# Mutating a minibinder against a Pseudomonadota nucleic acid-binding protein

Our target is a nucleic acid-binding protein from Pseudomonadota.

Target sequence: MPRYVLSPDAALHVVGQAAAPSADALLAPTLLRPEVLDRLYRAARAGELTASEAEARRRRFDGLKVRYLGDRVLRRTAWKIAEEAGEDGTGRAEYVALTQLQADALVTEDAALTALAQGRAPVRPLSVLS

Starting minibinder sequence: DYAEYAFTEAALRVLREIEEEGLELEPDEVINLFYDEFLDIMGLTEEEEEEVYDFYEEIYDMYLEFYEAYQAQ

Structure prediction before any mutation:
């Protein structure tokens, strides 16, 4: 059974669906939690979601079965990737690093994250979560 | 063996820190604190720490069993 790292865009995709994802092996950096919260807040502030819908999506996100990692091996690996790639920060690199360390693929359709993953970790489209 | 000692000592250190500082952490936050403490006690090289990641799921499950037993007392 494939093990997937959940990116912020993948998490938003999953919580926007009516049905729960079928995957039992979802992983993410602990960074995912504040990033998803921030994106839901921005969507509500922009009028793209009602306050009620944003709350429902936050609750669905909190209910996802995800193993969150934030240990020093992950942080050190992310730092190395970010340095090598010339990234402005380590956030995207955490998703790539976790994929290298513990998973079969990173699930994302974000262009910058996909570009960072090229040559470093396999990437799969959001549809693998449906 | 030394890994069993490191596991138990790391678990106790994390629980003590949570209590002393009044932290309110989600279970995954607790396990990630435990994992870093476990690595500190093991005294491994950076390369060896990466190899331990192959056992992260087993260590995670063992910690959950320990934590549930601790909560039940």
């Amino acid at each position: 059974m494939p093990r997937y790292v959940l990116s912020p865009d993948a998490a938003l995709h999953v919580v926007g669906q009516a049905a729960a994802p079928s995957a039992d092996a979802l992983l993410a950096p602990t960074l995912l939690r504040p990033e998803v919260l921030d994106r839901l807040y921005r969507a509500a502030r922009a009028g793209e979601l009602t306050a009620s819908e944003a709350e429902a999506r936050r609750r669905r996100f909190d209910g996802l079965k995800v193993r969150y990692l934030g240990d020093r091996v992950l942080r050190r690996t992310a730092w190395k990737i970010a340095e090598e790639a010339g990234e402005d920060g380590t956030g995207r690199a955490e998703y790539v690093a976790l994929t290298q360390l513990q998973a079969d693929a990173l699930v994302t359709e974000d262009a910058a994250l996909t570009a960072l993953a090229q040559g470093r970790a396999p990437v799969r489209p959001l549809s693998v979560l449906s | 063996d030394y890994a069993e000692y490191a596991f138990t000592e790391a678990a106790l250190r994390v629980l003590r820190e949570i209590e002393e500082e009044g932290l309110e952490l989600e279970p995954d936050e607790v396990i990630n604190l435990f994992y870093d403490e476990f690595l500190d006690i093991m005294g491994l090289t950076e390369e060896e720490e990466e190899e331990v990641y192959d056992f992260y799921e087993e260590i995670y499950d063992m910690y959950l069993e320990f934590y549930e037993a601790y909560q039940a007392q």

All the structures and binding effects we discuss come from computation, not from measurement.

## Y56K

Let's begin in the binder's third helix, where Y56 rests against target L69, and replace it with lysine. This design is predicted to bind better. The lysine still touches L69 and adds a salt bridge to target D71, while binder E50 gains one to target R76. Lysine probably suits this spot because its hydrocarbon stem can cover the leucine while its charged tip reaches the aspartate. Y56K joins the parent sequence, the best so far, on which we build the next design.

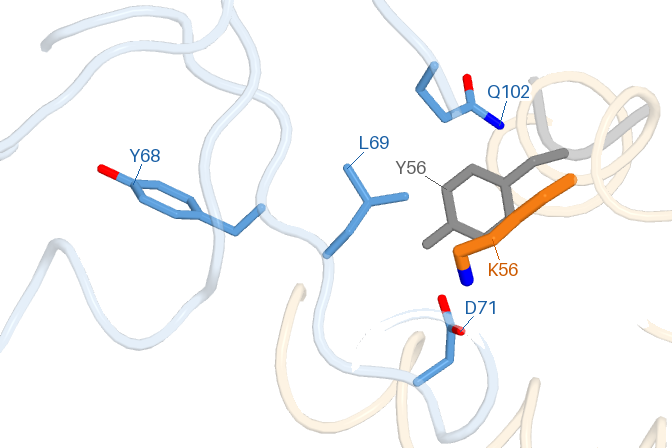
Y56K beside target Y68, L69, D71 and Q102, with the old side chain gray, the new one orange and target residues blue. These views use one predicted model apiece and draw its polar contacts as dashes; the text follows the consensus of the predictions, so the two can differ.

## I31L

Binder I31, in the second helix, has no steady contact with the target. With leucine in its place, predicted binding is weaker. Leucine makes no steady contact either, so the interface offers no explanation; perhaps the different branching fits less well within the binder. We keep isoleucine.

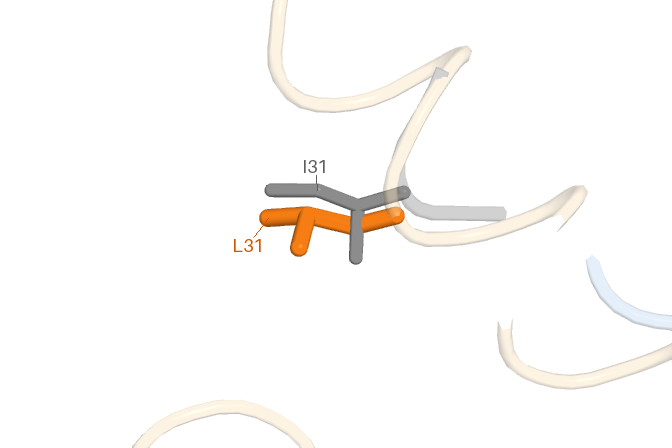
I31L, with no target residue close enough to draw.

## N32S

Next door, binder N32 hydrogen-bonds to the backbone of target Y68 and G70 and lies against L69 and G70. What happens when we shorten it to serine? The design is predicted to bind far worse, and it has no reliable placement on the target. Serine is probably too short to make the amide's backbone bonds, so N32 stays.

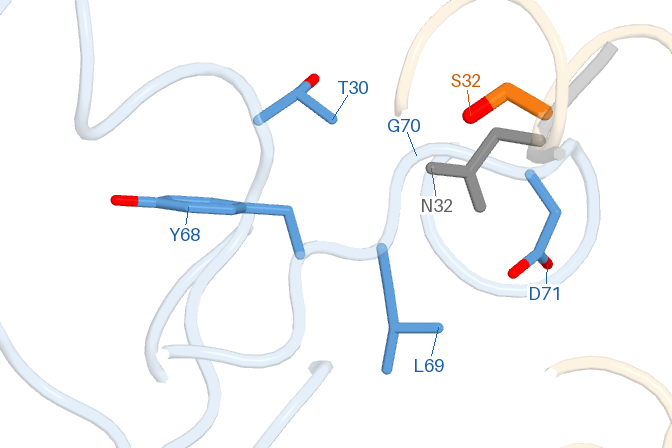
N32S near target T30 and the stretch from Y68 to D71.

## E26D+Y35F

Now we make two mutations together. Binder E26, in a loop, only grazes target R33, and binder Y35, in the second helix, leans on target D71. Predicted binding comes out weaker. D26 forms a salt bridge with R33 and F35 still meets D71, but the bridge from binder E50 to target R76 disappears. This design alone cannot tell us which mutation is responsible, and neither is kept.

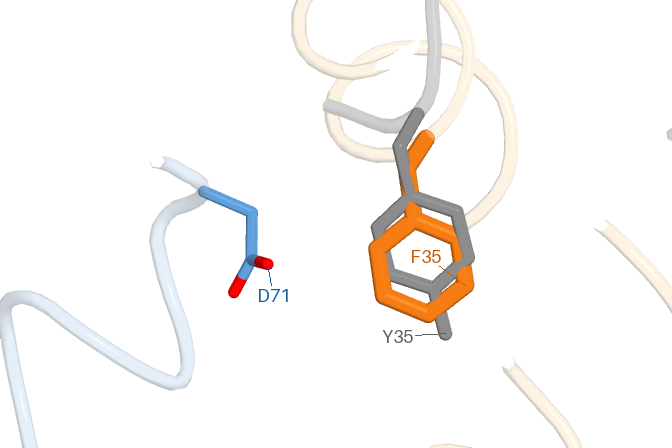
The Y35F mutation next to target D71.

## N32E

We return to binder N32, with its bonds to the backbone of target Y68 and G70, and try glutamate. This design is predicted to bind worse than the parent sequence. E32 bonds to the backbone of G70 and D71, giving up Y68, and binder D36 no longer rests against D71. The new negative charge also sits near that of target D71, so repulsion may add to a poorer fit. We set it aside.

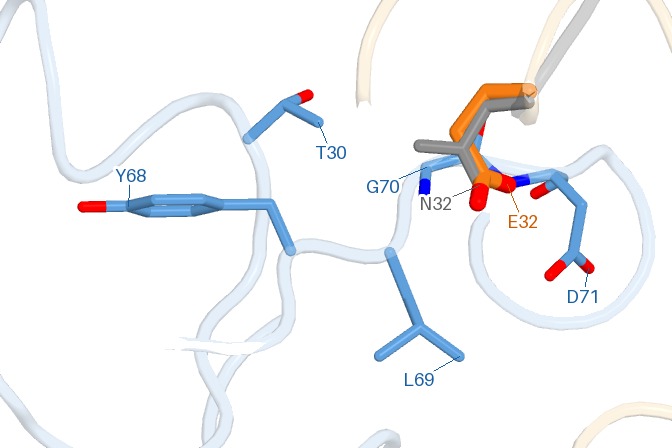
N32E among target T30, Y68, L69, G70 and D71.

## D28W+D36W

Here two aspartates in the binder's second helix become tryptophans. D28 forms a salt bridge with target R33 and touches Y68. D36 bridges to target R75, bonds to the backbone of R72, and lies against D71 and R72. Predicted binding is far weaker, with no dependable bound arrangement to inspect. Losing both charge pairs while adding bulky rings is a plausible cause, though we cannot separate the mutations. Both aspartates stay.

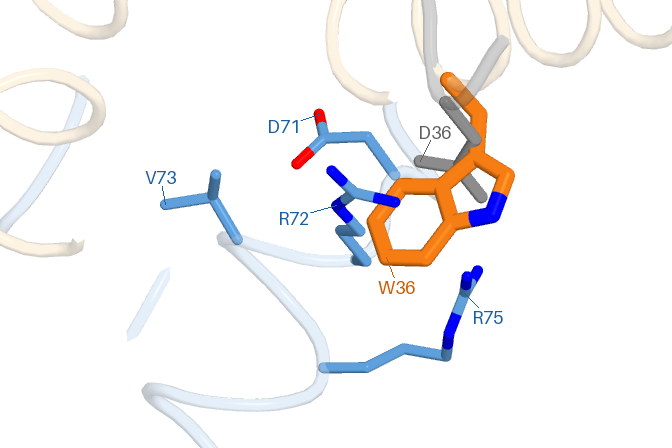
D36W laid onto the parent's pose, with target D71, R72, V73 and R75.

## Y35F

Now take Y35F by itself, removing just the hydroxyl from the binder ring that touches target D71. The result is predicted to bind worse. The ring keeps its contact, and again binder E50 loses its bridge to target R76. So Y35F could account for the earlier result with E26D. The hydroxyl may suit these polar surroundings, although no hydrogen bond to the target shows why. We retain tyrosine.

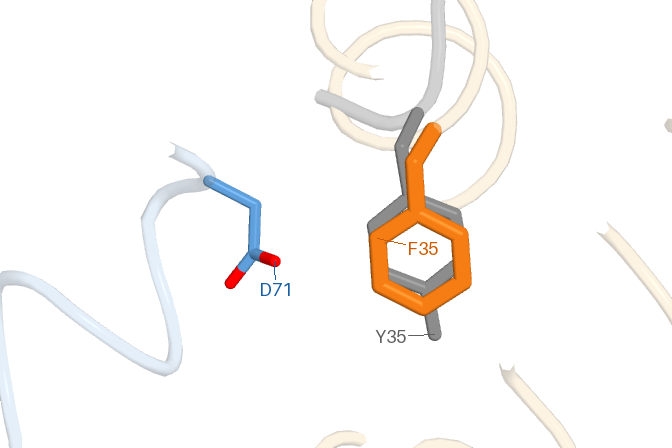
Y35F on its own, beside target D71.

## N32Q

Glutamine preserves the amide that binder N32 presents to the backbone of target Y68 and G70, on a side chain one carbon longer. Predicted binding weakens. Yet Q32 keeps both bonds, still touches L69 and G70, and adds a bond to the backbone of D71. The contacts don't explain the loss; the longer, more flexible chain may be costlier to hold in place. The parent sequence stands.

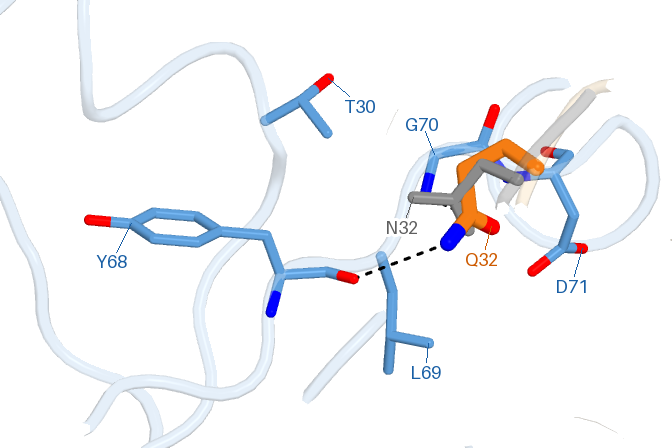
N32Q with target T30 and Y68 through D71.

## F34M

Binder F34 sits in the second helix without any lasting target contact, and we change it to methionine. This design is predicted to bind far better. M34 has no lasting target contact either, so the effect appears indirect. A flexible side chain might let the binder's helices settle into a more suitable arrangement, but that is conjecture. The parent sequence now carries F34M+Y56K.

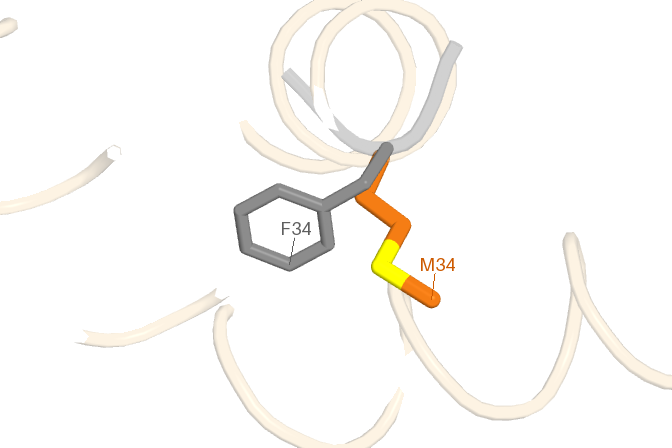
F34M, with no target residue near enough to be shown.

## D28I

Binder D28 pairs with target R33 and rests against Y68. Put isoleucine there, and predicted binding is far weaker. I28 touches both residues but cannot form the salt bridge. Binder E26 switches from touching R33 to bridging with it, and binder E57 gains contact with target R67. Apparently these do not replace a charge at position 28, and we keep aspartate.

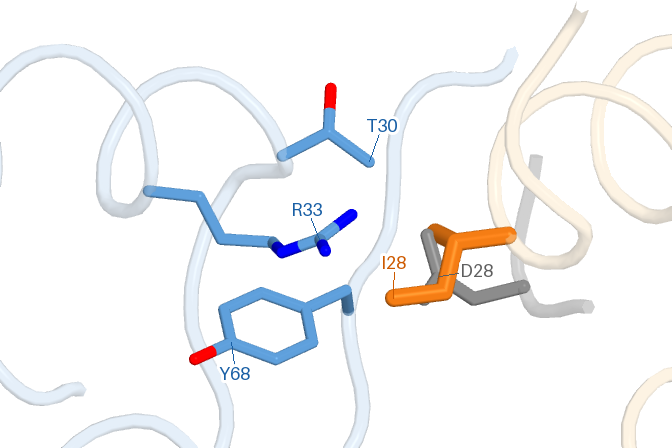
D28I beside target T30, R33 and Y68.

## Y35N+D36W

These mutations change neighbors in the binder's second helix. Y35 touches target D71, while D36 contacts D71, bonds to the R72 backbone and pairs with R75. The design is predicted to bind far worse, and its position on the target is uncertain. Both designs containing W36 fare this way, which suggests a bulky ring is unwelcome here, but neither isolates it. We carry neither mutation forward.

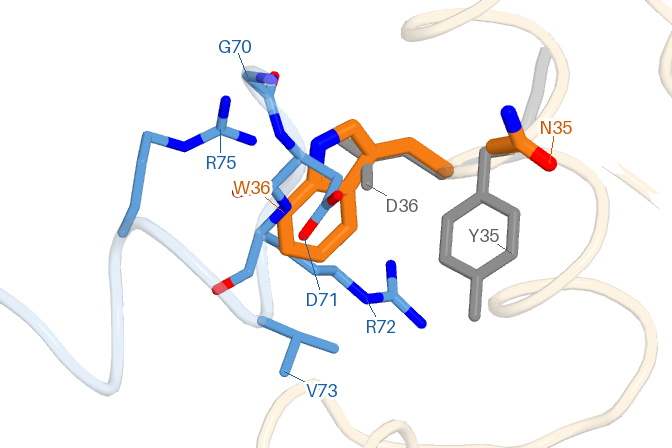
Y35N+D36W overlaid on the parent's pose, with target G70 through V73 and R75.

## E49A+Y60W

Over in the third helix, binder E49 forms salt bridges with target R72 and R76, and binder Y60 lies against target R67 and L69. With alanine and tryptophan in their places, predicted binding is much weaker. No trustworthy complex emerges. Alanine cannot pair with the arginines, and tryptophan may crowd its neighbors; either or both could matter. The parent sequence is unchanged.

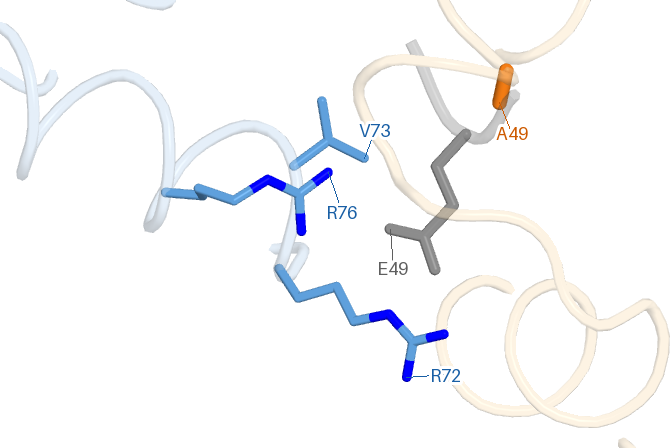
E49A laid onto the parent's pose, near target R72, V73 and R76.

## N32F

What about an aromatic ring at binder N32, which touches target L69 and bonds to the backbone on either side? The phenylalanine design is predicted to bind far worse. It cannot be placed on the target with confidence. The ring cannot make those hydrogen bonds and is probably too large. Taken with serine, glutamate and glutamine, this suggests the site needs both the amide and the length of asparagine, which we keep.

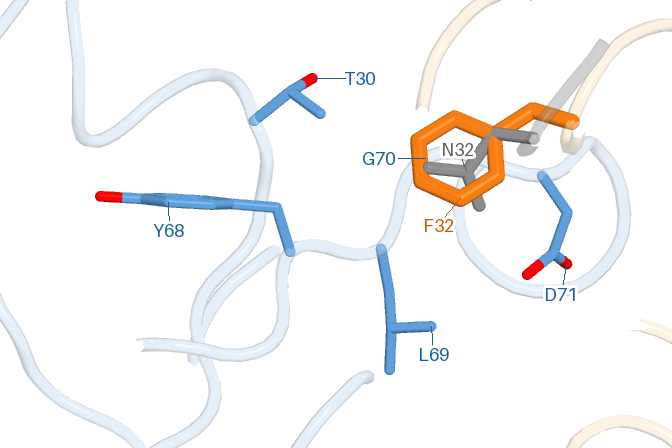
N32F near target T30, Y68, L69, G70 and D71.

## K56V

Binder K56 covers target L69 and pairs with D71. When it becomes valine, predicted binding is weaker. V56 touches target Q102 instead. Binder N32 and E57 gain hydrogen bonds to target T30 and Q102, respectively, but N32 loses its Y68 bond and L69 contact, and binder Y60 parts from target R67. Removing lysine's reach and charge seems to shift the wider interface, so lysine stays.

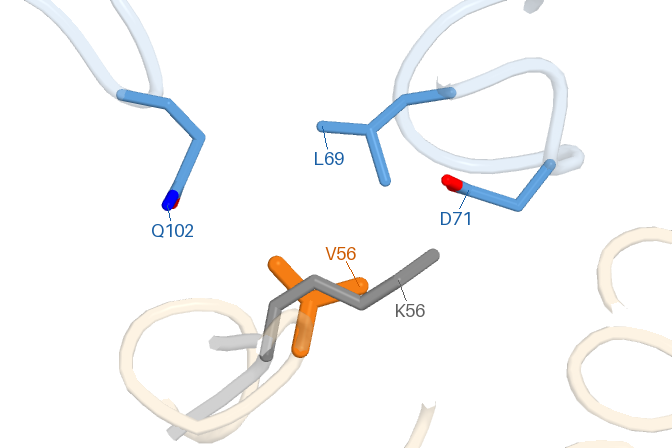
K56V with target L69, D71 and Q102.

## K56M+Y60E

This time binder K56, the partner of target L69 and D71, becomes methionine, while binder Y60, against target R67 and L69, becomes glutamate. Together they are predicted to bind far worse. M56 keeps only the L69 contact. E60 bridges to R67 but lies near D71, and although binder E57 gains contact with R67, binder N32 loses its bond to target Y68. Plausibly, D71 suffers from trading a positive partner for a negative neighbor. We take neither mutation.

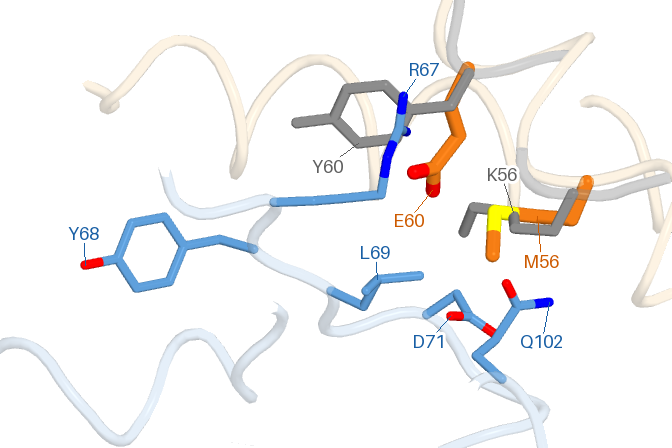
K56M+Y60E among target R67, Y68, L69, D71 and Q102.

## D28T

Back at binder D28, which bridges to target R33 and touches Y68, we try threonine. The design is predicted to bind worse. T28 keeps the Y68 contact and bonds to its backbone, but the salt bridge is gone, as is binder E26's contact with R33. The hydrogen bond may explain why threonine costs less than isoleucine, while both point to the value of the charge. D28 remains.

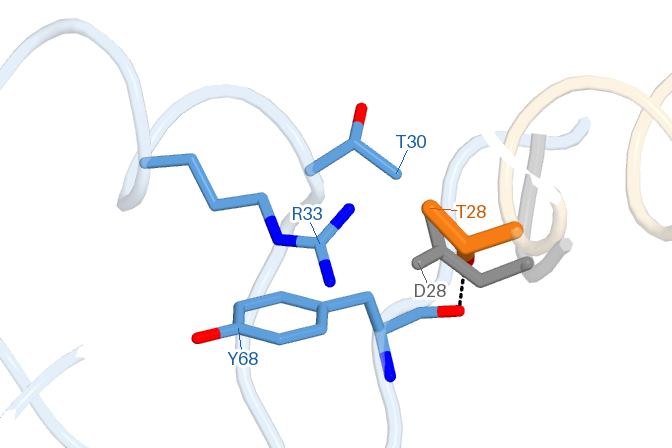
D28T next to target T30, R33 and Y68.

## E50L+E57L

Two glutamates in the binder's third helix now become leucines. E50 forms a salt bridge with target K80, and E57 forms one with target R3. Predicted binding is stronger. L50 only brushes target V73, T77 and L101, whereas L57 nestles among R3, L27, L69 and Q102. Binder Y60 also gains a bond to the backbone of target Y68. Covering the target's leucines probably outweighs the lost bridges, though we cannot credit either mutation alone. Both enter the parent sequence.

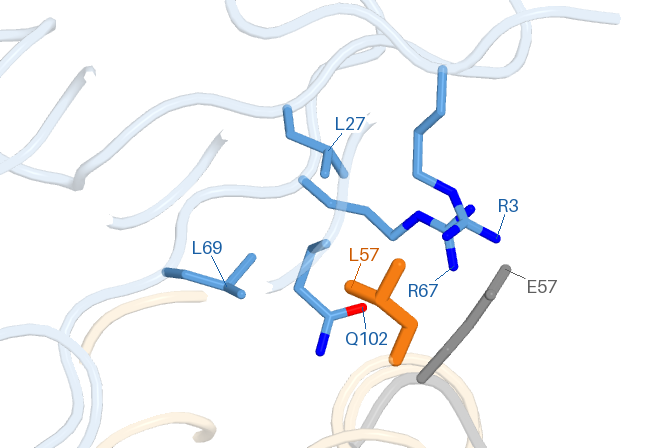
E57L among target R3, L27, R67, L69 and Q102.

## Y60F

Binder Y60 now rests on target R67 and bonds to the backbone of Y68. Changing it to phenylalanine leaves predicted binding about the same. F60 loses the hydrogen bond, keeps R67 and picks up target L69, so nonpolar contact may compensate for the missing hydroxyl. With no clear gain, we stay with tyrosine.

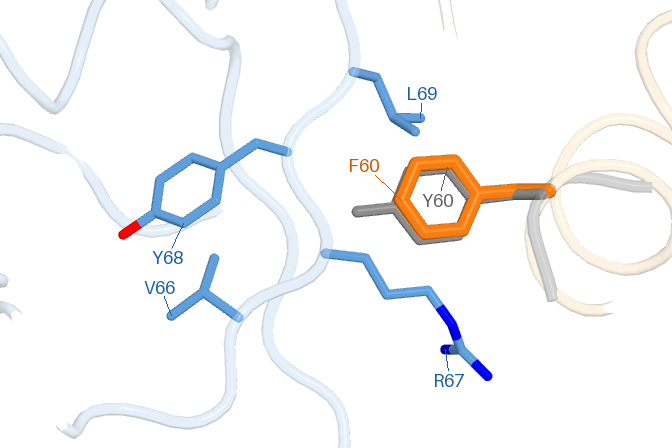
Y60F beside target V66, R67, Y68 and L69.

## What this target wants from a binder

The best design overall carries F34M+E50L+Y56K+E57L. It is predicted to bind far better than the starting sequence, with a confidently modelled interface.

Final sequence: DYAEYAFTEAALRVLREIEEEGLELEPDEVINLMYDEFLDIMGLTEEEELEVYDFKLEIYDMYLEFYEAYQAQ

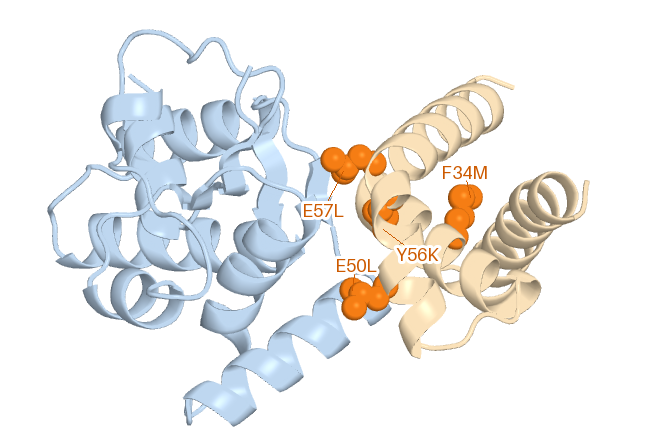
The whole final complex, with the target pale blue, the binder pale orange and side chains that differ from the start as orange spheres.

So what do the predictions favor? Along the binder's second helix, they favor asparagine at 32 for the backbone of target Y68 and G70, aspartate at 28 for target R33, and tyrosine at 35 against target D71. Acidic binder residues at 36, 40, 46 and 49 meet the target's R72, R75 and R76, although 36 and 49 change only in paired mutations, and 40 and 46 are untested.

Along the third helix, they favor lysine at 56, spanning target L69 and D71, and the leucine pair at 50 and 57, with L57 covering target L27 and L69. Tyrosine and phenylalanine serve about equally at 60, against target R67. Binder Y53, bonded to target D71, and binder D61, paired with target R67, also form part of the interface but are untested. Away from direct contact, methionine is preferred at 34 and isoleucine at 31.

The predictions argue against resizing binder N32 or removing the charge at 28 or 56. More tentatively, they discourage tryptophan at 36 and additional acids near target D71. Salt bridges are therefore worth judging one by one: those at 28 and 56 appear worth keeping, while those at 50 and 57 can together give way to nonpolar contact.